Biochemist: Which surface does this nanobody cover on its target, a methionine--tRNA ligase from a Berkelbacteria bacterium?

The target sequence is MVTIEDWQKLDVRIGTIISAELVPETDKLVKFEIDLGSEKRQIVGGFAPSYPDPKALIGKQVPVLCNLEPRTLRGLESNGMVLAASTTEGGPAALHPDQFVANGTVVR

The starting nanobody is QVQLVESGGGLVQAGGSLRLSCAASGSISSFDLIGWYRQAPGKQRELVAVITSSGSTGYADSVEGRSTISSDNAKNTVYLQLSSLKPEDTAVYYCNARSGSKSGKGPTKSYWGQGTQVTVSS

Structural biologist: Numbering each chain sequentially, without an antibody scheme, it covers the target's strand residues Thr16, Ile18, Asp35 and Gly59, nearby Ile58, helical Lys55, and a loop bearing Phe100 and Ala102. All structures and binding effects here come from prediction, not experiment. Each step alters the best design so far, the incumbent.

Biochemist: What does Asp32Tyr do in the binder's CDR1?

Structural biologist: Asp32 rests against the target's Phe100 and Ala102. With tyrosine, predicted affinity is far lower and no reliable binding pose emerges. The ring may be too bulky beside that loop.

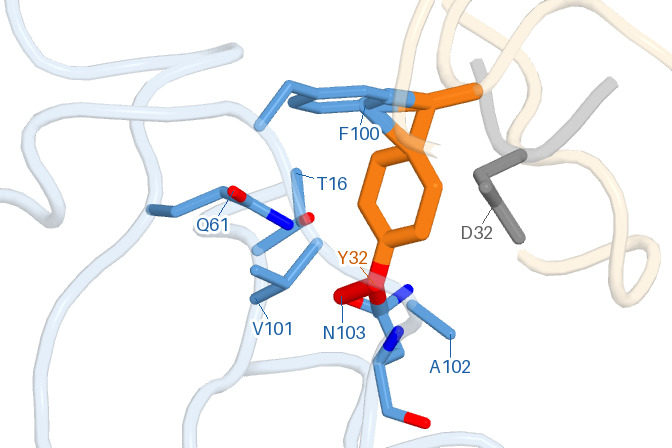
Asp32Tyr near target Phe100 and Ala102, with the old side chain gray, the new one orange and target residues blue. Dashes in these pictures mark polar contacts in a single prediction; the text goes by what most predictions agree on, which may be fewer bonds.

Biochemist: And next door, Leu33Asn?

Structural biologist: Leu33 contacts the target's Thr16, Gly59 and Phe100. The modelled interface improves, so this becomes the incumbent. Asparagine keeps the Phe100 contact and hydrogen-bonds to Thr16 and Asn103, suggesting that its amide satisfies polar groups leucine cannot. Elsewhere, binder Asp61 no longer sits near the like charge of target Asp53.

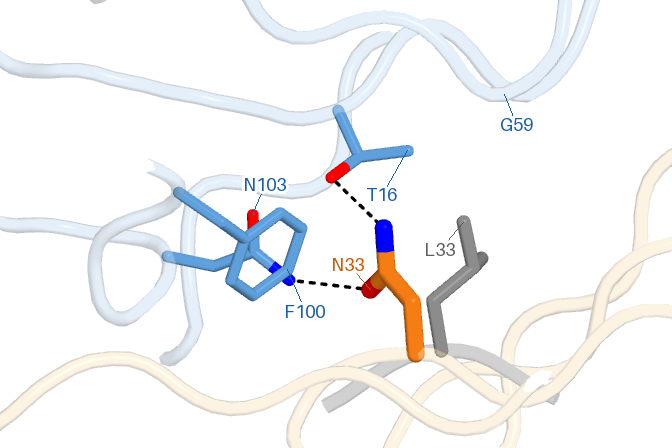
Leu33Asn with target Thr16, Gly59, Phe100 and Asn103.

Biochemist: How does Asp32Met fare?

Structural biologist: It replaces the aspartate lying against target Phe100 and Ala102, and is computed to be unfavorable. Methionine touches both, but binder Asn33 loses its hydrogen bond to Asn103, so the longer chain may disturb its neighbor.

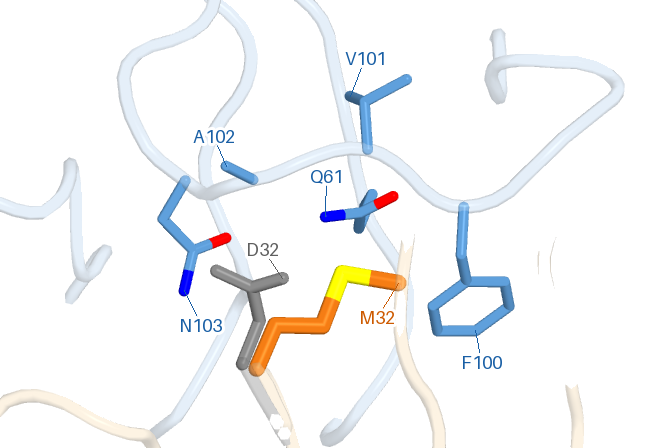
Asp32Met with target Phe100, Ala102 and Asn103.

Biochemist: What about Gly100Asp in CDR3?

Structural biologist: The binder's Gly100 grazes the target's Phe100, Val101 and Ala102. The modelled interface deteriorates sharply, leaving no dependable pose. A side chain may not fit, or the loop may need glycine's backbone freedom.

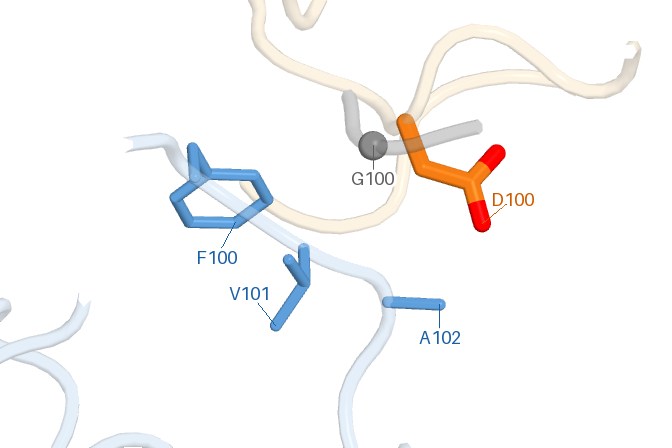
Gly100Asp with target Phe100, Val101 and Ala102.

Biochemist: And Ser56Glu in CDR2?

Structural biologist: Ser56 lies against target Ile18 and Asp35, hydrogen-bonding to the latter. Predicted affinity is much lower, and the binder cannot be placed with confidence. Glutamate probably trades a hydrogen-bond donor for repulsion from Asp35.

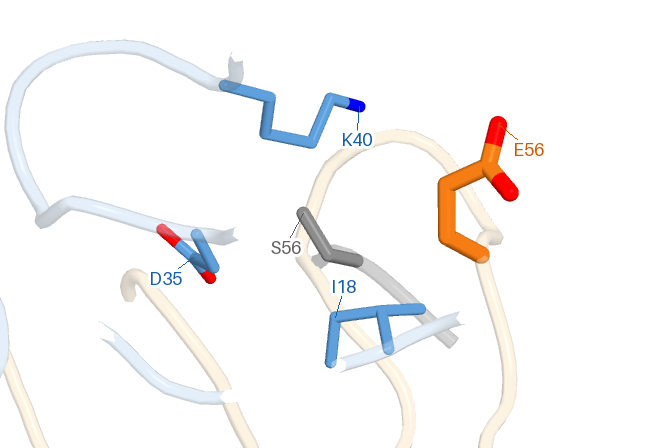
Ser56Glu with target Ile18, Asp35 and Lys40.

Biochemist: What happens with Thr108Ser?

Structural biologist: This CDR3 threonine touches the target's Phe100. Predicted affinity is higher, and Ser108 joins Asn33 in the incumbent. Serine keeps that contact, so the contacts don't explain the gain; losing a methyl group might ease the fit.

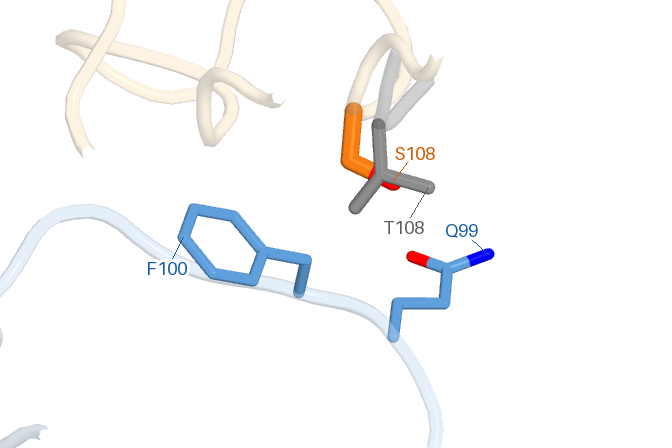
Thr108Ser with target Gln99 and Phe100.

Biochemist: What does Ser56Asp do?

Structural biologist: It removes the hydroxyl bonded to target Asp35, beside Ile18. The change is computed to be strongly unfavorable, with no trustworthy pose. Acids of both lengths fare alike, pointing to charge repulsion or the missing donor.

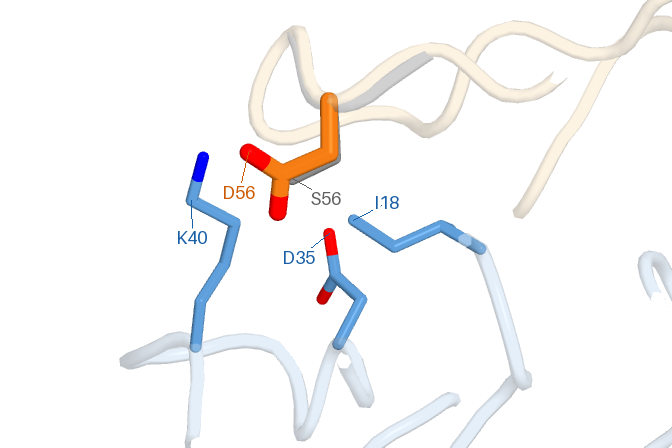
Ser56Asp, laid onto the earlier design's pose, with target Ile18, Asp35 and Lys40.

Biochemist: And Gly58Met, further along CDR2?

Structural biologist: The binder's Gly58 brushes the target's Ile18 and Ile58. With methionine, the modelled interface deteriorates badly and the pose becomes uncertain. Those hydrophobic neighbors could suit methionine chemically, but there may be no room.

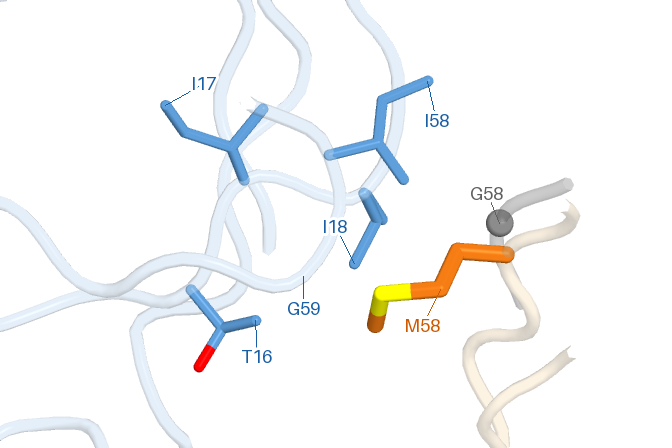
Gly58Met with target Ile18, Ile58 and Gly59.

Biochemist: How does Asn33Thr turn out?

Structural biologist: Asn33 bonds to target Thr16 and Asn103 while touching Phe100. Predicted affinity is far lower, without a credible pose. Threonine is polar too, but is probably too short to bridge those partners.

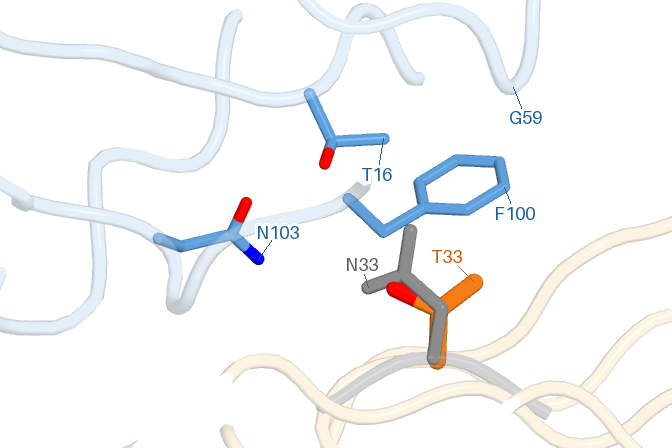
Asn33Thr with target Thr16, Phe100 and Asn103.

Biochemist: What about Gly100Leu?

Structural biologist: This glycine skims the target's loop from Phe100 to Ala102. Leucine is computed to be highly unfavorable, and no convincing pose forms. Since aspartate does the same, space or backbone shape seems more important than polarity.

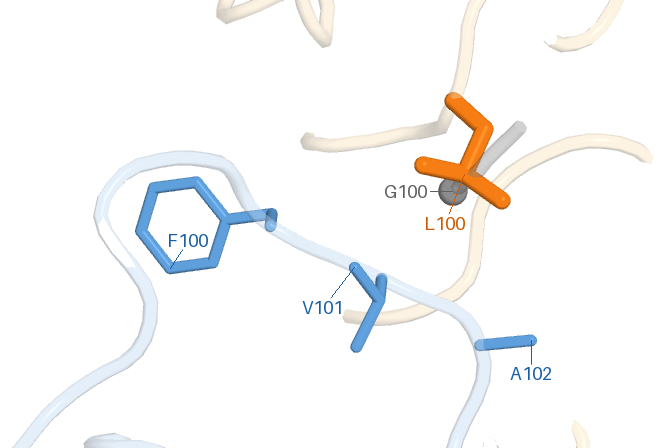
Gly100Leu with target Phe100, Val101 and Ala102.

Biochemist: And Arg98Trp in CDR3?

Structural biologist: In the incumbent, Arg98 leans on target Phe100. The modelled interface deteriorates severely, and the binder's placement is unreliable. Aromatic rings can stack, but a rigid indole may not fit where a flexible, charged chain does.

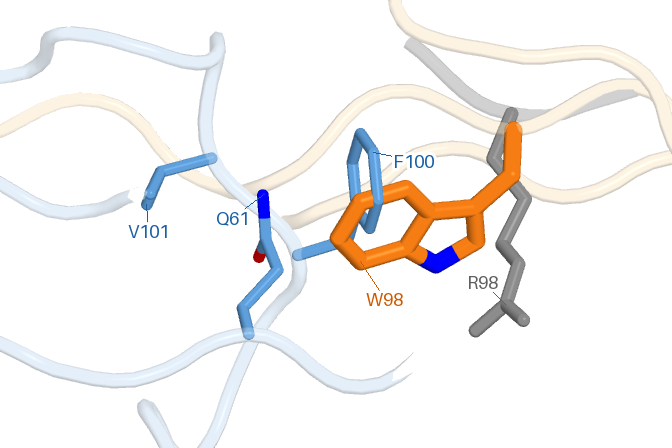
Arg98Trp, laid onto the earlier design's pose, with target Gln61, Phe100 and Val101.

Biochemist: What comes of Asn33Ser?

Structural biologist: It removes the amide linking target Thr16 and Asn103 beside Phe100. Predicted affinity is much lower, with no secure pose. Like threonine, serine presumably lacks the reach, and it fills less space.

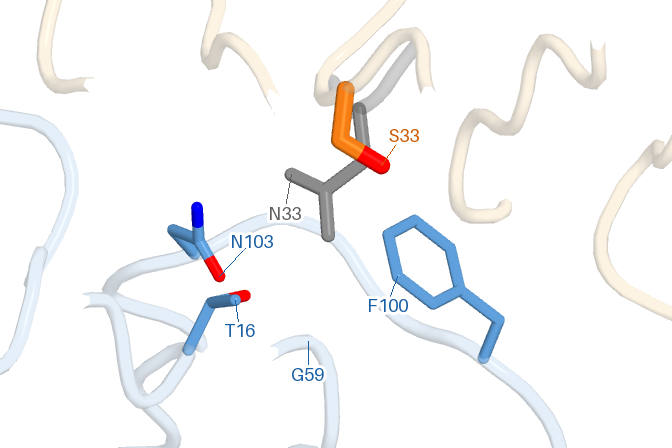
Asn33Ser with target Thr16, Phe100 and Asn103.

Biochemist: How about Ser99Tyr in CDR3?

Structural biologist: The binder's Ser99 has only glancing contact with target Phe100. The change is computed to be unfavorable. Tyrosine scarcely reaches Phe100 either, although binder Lys102 now meets target Ala102. These contacts don't account for the loss.

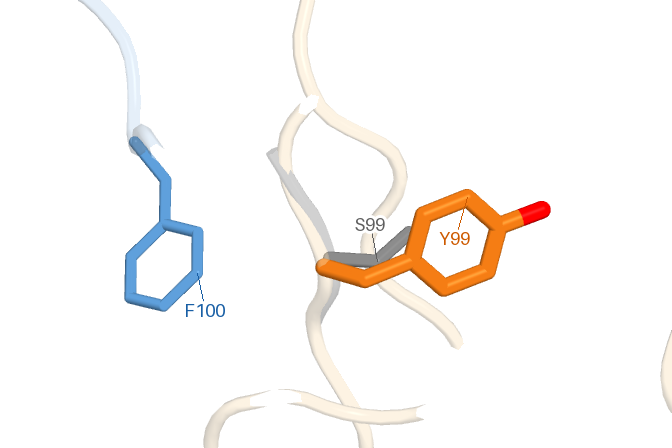
Ser99Tyr with target Phe100.

Biochemist: And Gly58Arg?

Structural biologist: That glycine lightly touches target Ile18 and Ile58. Predicted affinity is far lower, and no pose is well supported. Together with methionine, this suggests the spot is too tight for a long side chain, charged or neutral.

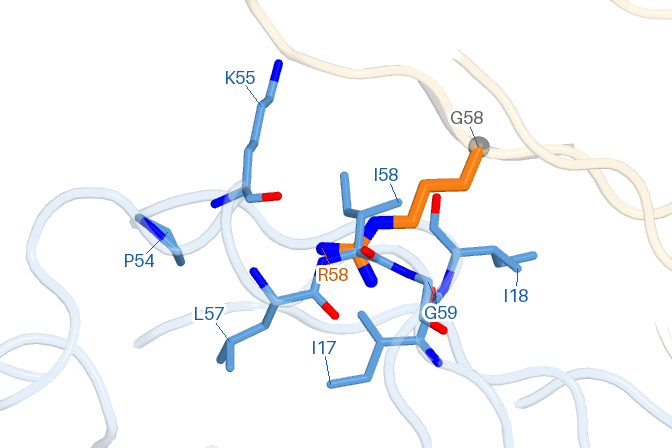
Gly58Arg, laid onto the earlier design's pose, with target Ile18, Lys55 and Ile58.

Biochemist: What does Ser99Ile do?

Structural biologist: The serine only grazes target Phe100. With isoleucine, the modelled interface deteriorates markedly. The contact stays marginal, so the cause may lie in the shape of CDR3 itself.

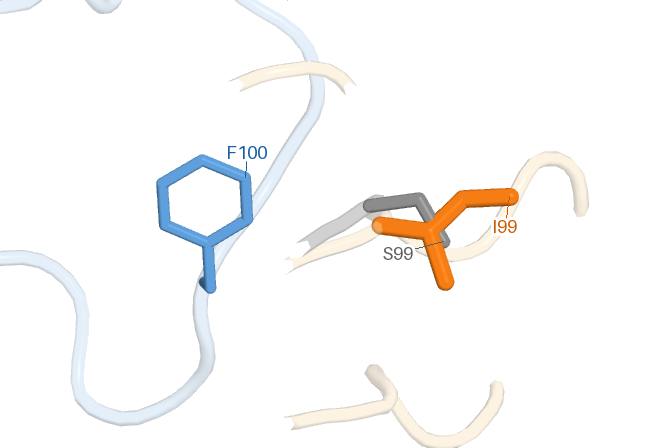
Ser99Ile with target Phe100.

Biochemist: What about restoring the original residue with Asn33Leu?

Structural biologist: Asn33 touches target Phe100 and bonds to Thr16 and Asn103. Predicted affinity is lower. Leucine contacts Thr16, Gly59 and Phe100 but cannot form those hydrogen bonds. It costs less than serine or threonine, perhaps because it still fills the space.

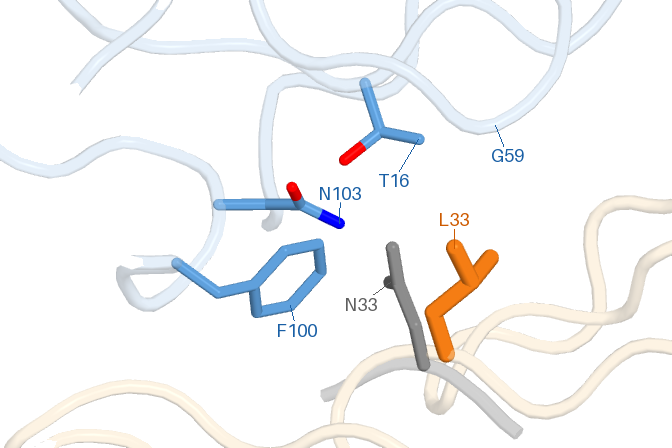
Asn33Leu with target Thr16, Gly59, Phe100 and Asn103.

Biochemist: And Ser99Asp?

Structural biologist: Ser99 again starts at the fringe of target Phe100. Aspartate is computed to be very unfavorable, though the faint contact persists. Aromatic, branched and acidic replacements all lose ground, so serine's small size may suit the loop's conformation.

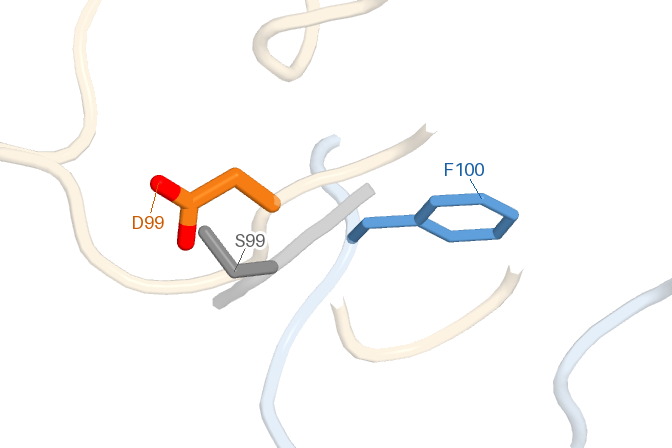
Ser99Asp with target Phe100.

Biochemist: How does Arg98Lys fare?

Structural biologist: Arg98 lies against target Phe100. The modelled interface improves, and Lys98 enters the incumbent alongside Asn33 and Ser108. Lysine keeps the contact and the positive charge. Its slimmer tip may fit more easily, consistent with the tryptophan result, but the contacts alone don't show why.

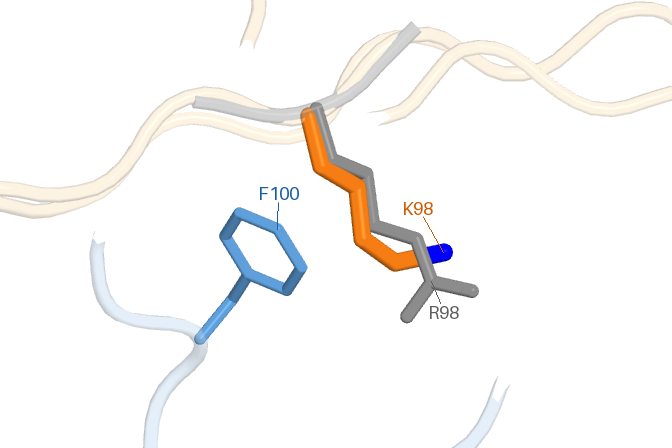
Arg98Lys with target Phe100.

Biochemist: With Lys98 in place, what does Asn33Leu do?

Structural biologist: Asn33 still bridges target Thr16 and Asn103 next to Phe100. Predicted affinity is again lower. Leucine touches Gly59 and Phe100, and binder Ser101 gains a backbone-to-backbone hydrogen bond with Phe100, which apparently doesn't make up for the amide's lost bonds.

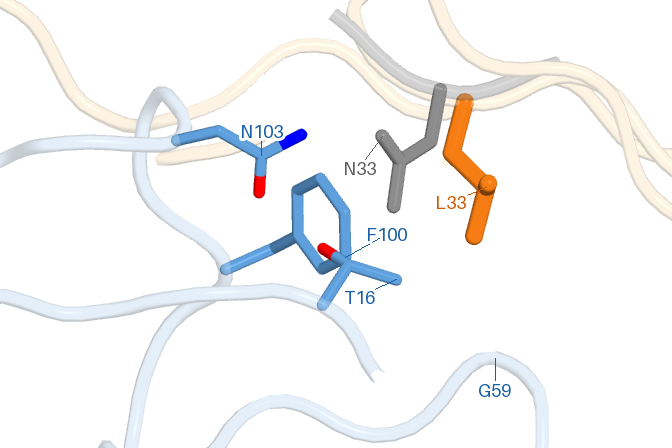
Asn33Leu in the Lys98 design, with target Thr16, Gly59, Phe100 and Asn103.

Biochemist: Which design is best overall?

Structural biologist: The one combining Leu33Asn, Thr108Ser and Arg98Lys. Its predicted affinity is far higher than the starting design's, although confidence in the modelled interface is only moderate.

Its sequence is QVQLVESGGGLVQAGGSLRLSCAASGSISSFDNIGWYRQAPGKQRELVAVITSSGSTGYADSVEGRSTISSDNAKNTVYLQLSSLKPEDTAVYYCNAKSGSKSGKGPSKSYWGQGTQVTVSS

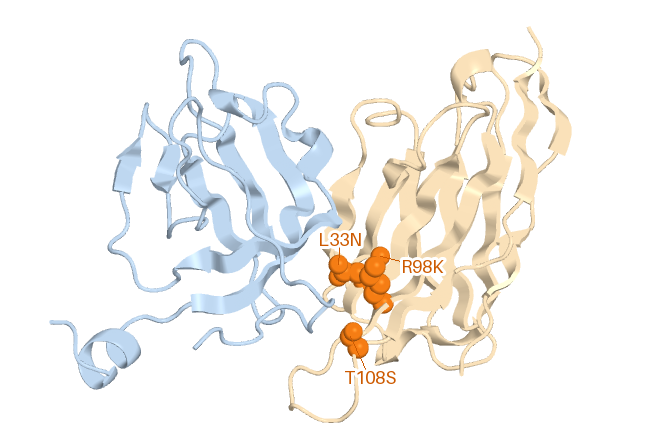
The whole final complex, with the target pale blue, the binder pale orange and side chains that differ from the start as orange spheres.

Biochemist: So what does this target want from a binder?

Structural biologist: The predictions favor surrounding the target's Phe100 with modestly sized or flexible side chains: the binder's Asp32, Asn33, Lys98 and Ser108. Position 33 does best with an amide that reaches target Thr16 and Asn103. Target Asp35 takes hydrogen bonds from the hydroxyls of binder Thr52, Ser54 and Ser56. In the framework, Leu47 meets target Ile58, while Asp61 and Glu64 form salt bridges with target Lys55, though no step tests these.

On the binder, the predictions favor keeping glycine at 58 and 100 and serine at 99. They argue against acids at 56, short hydroxyl side chains at 33, larger residues at 32 and a bulky ring at 98.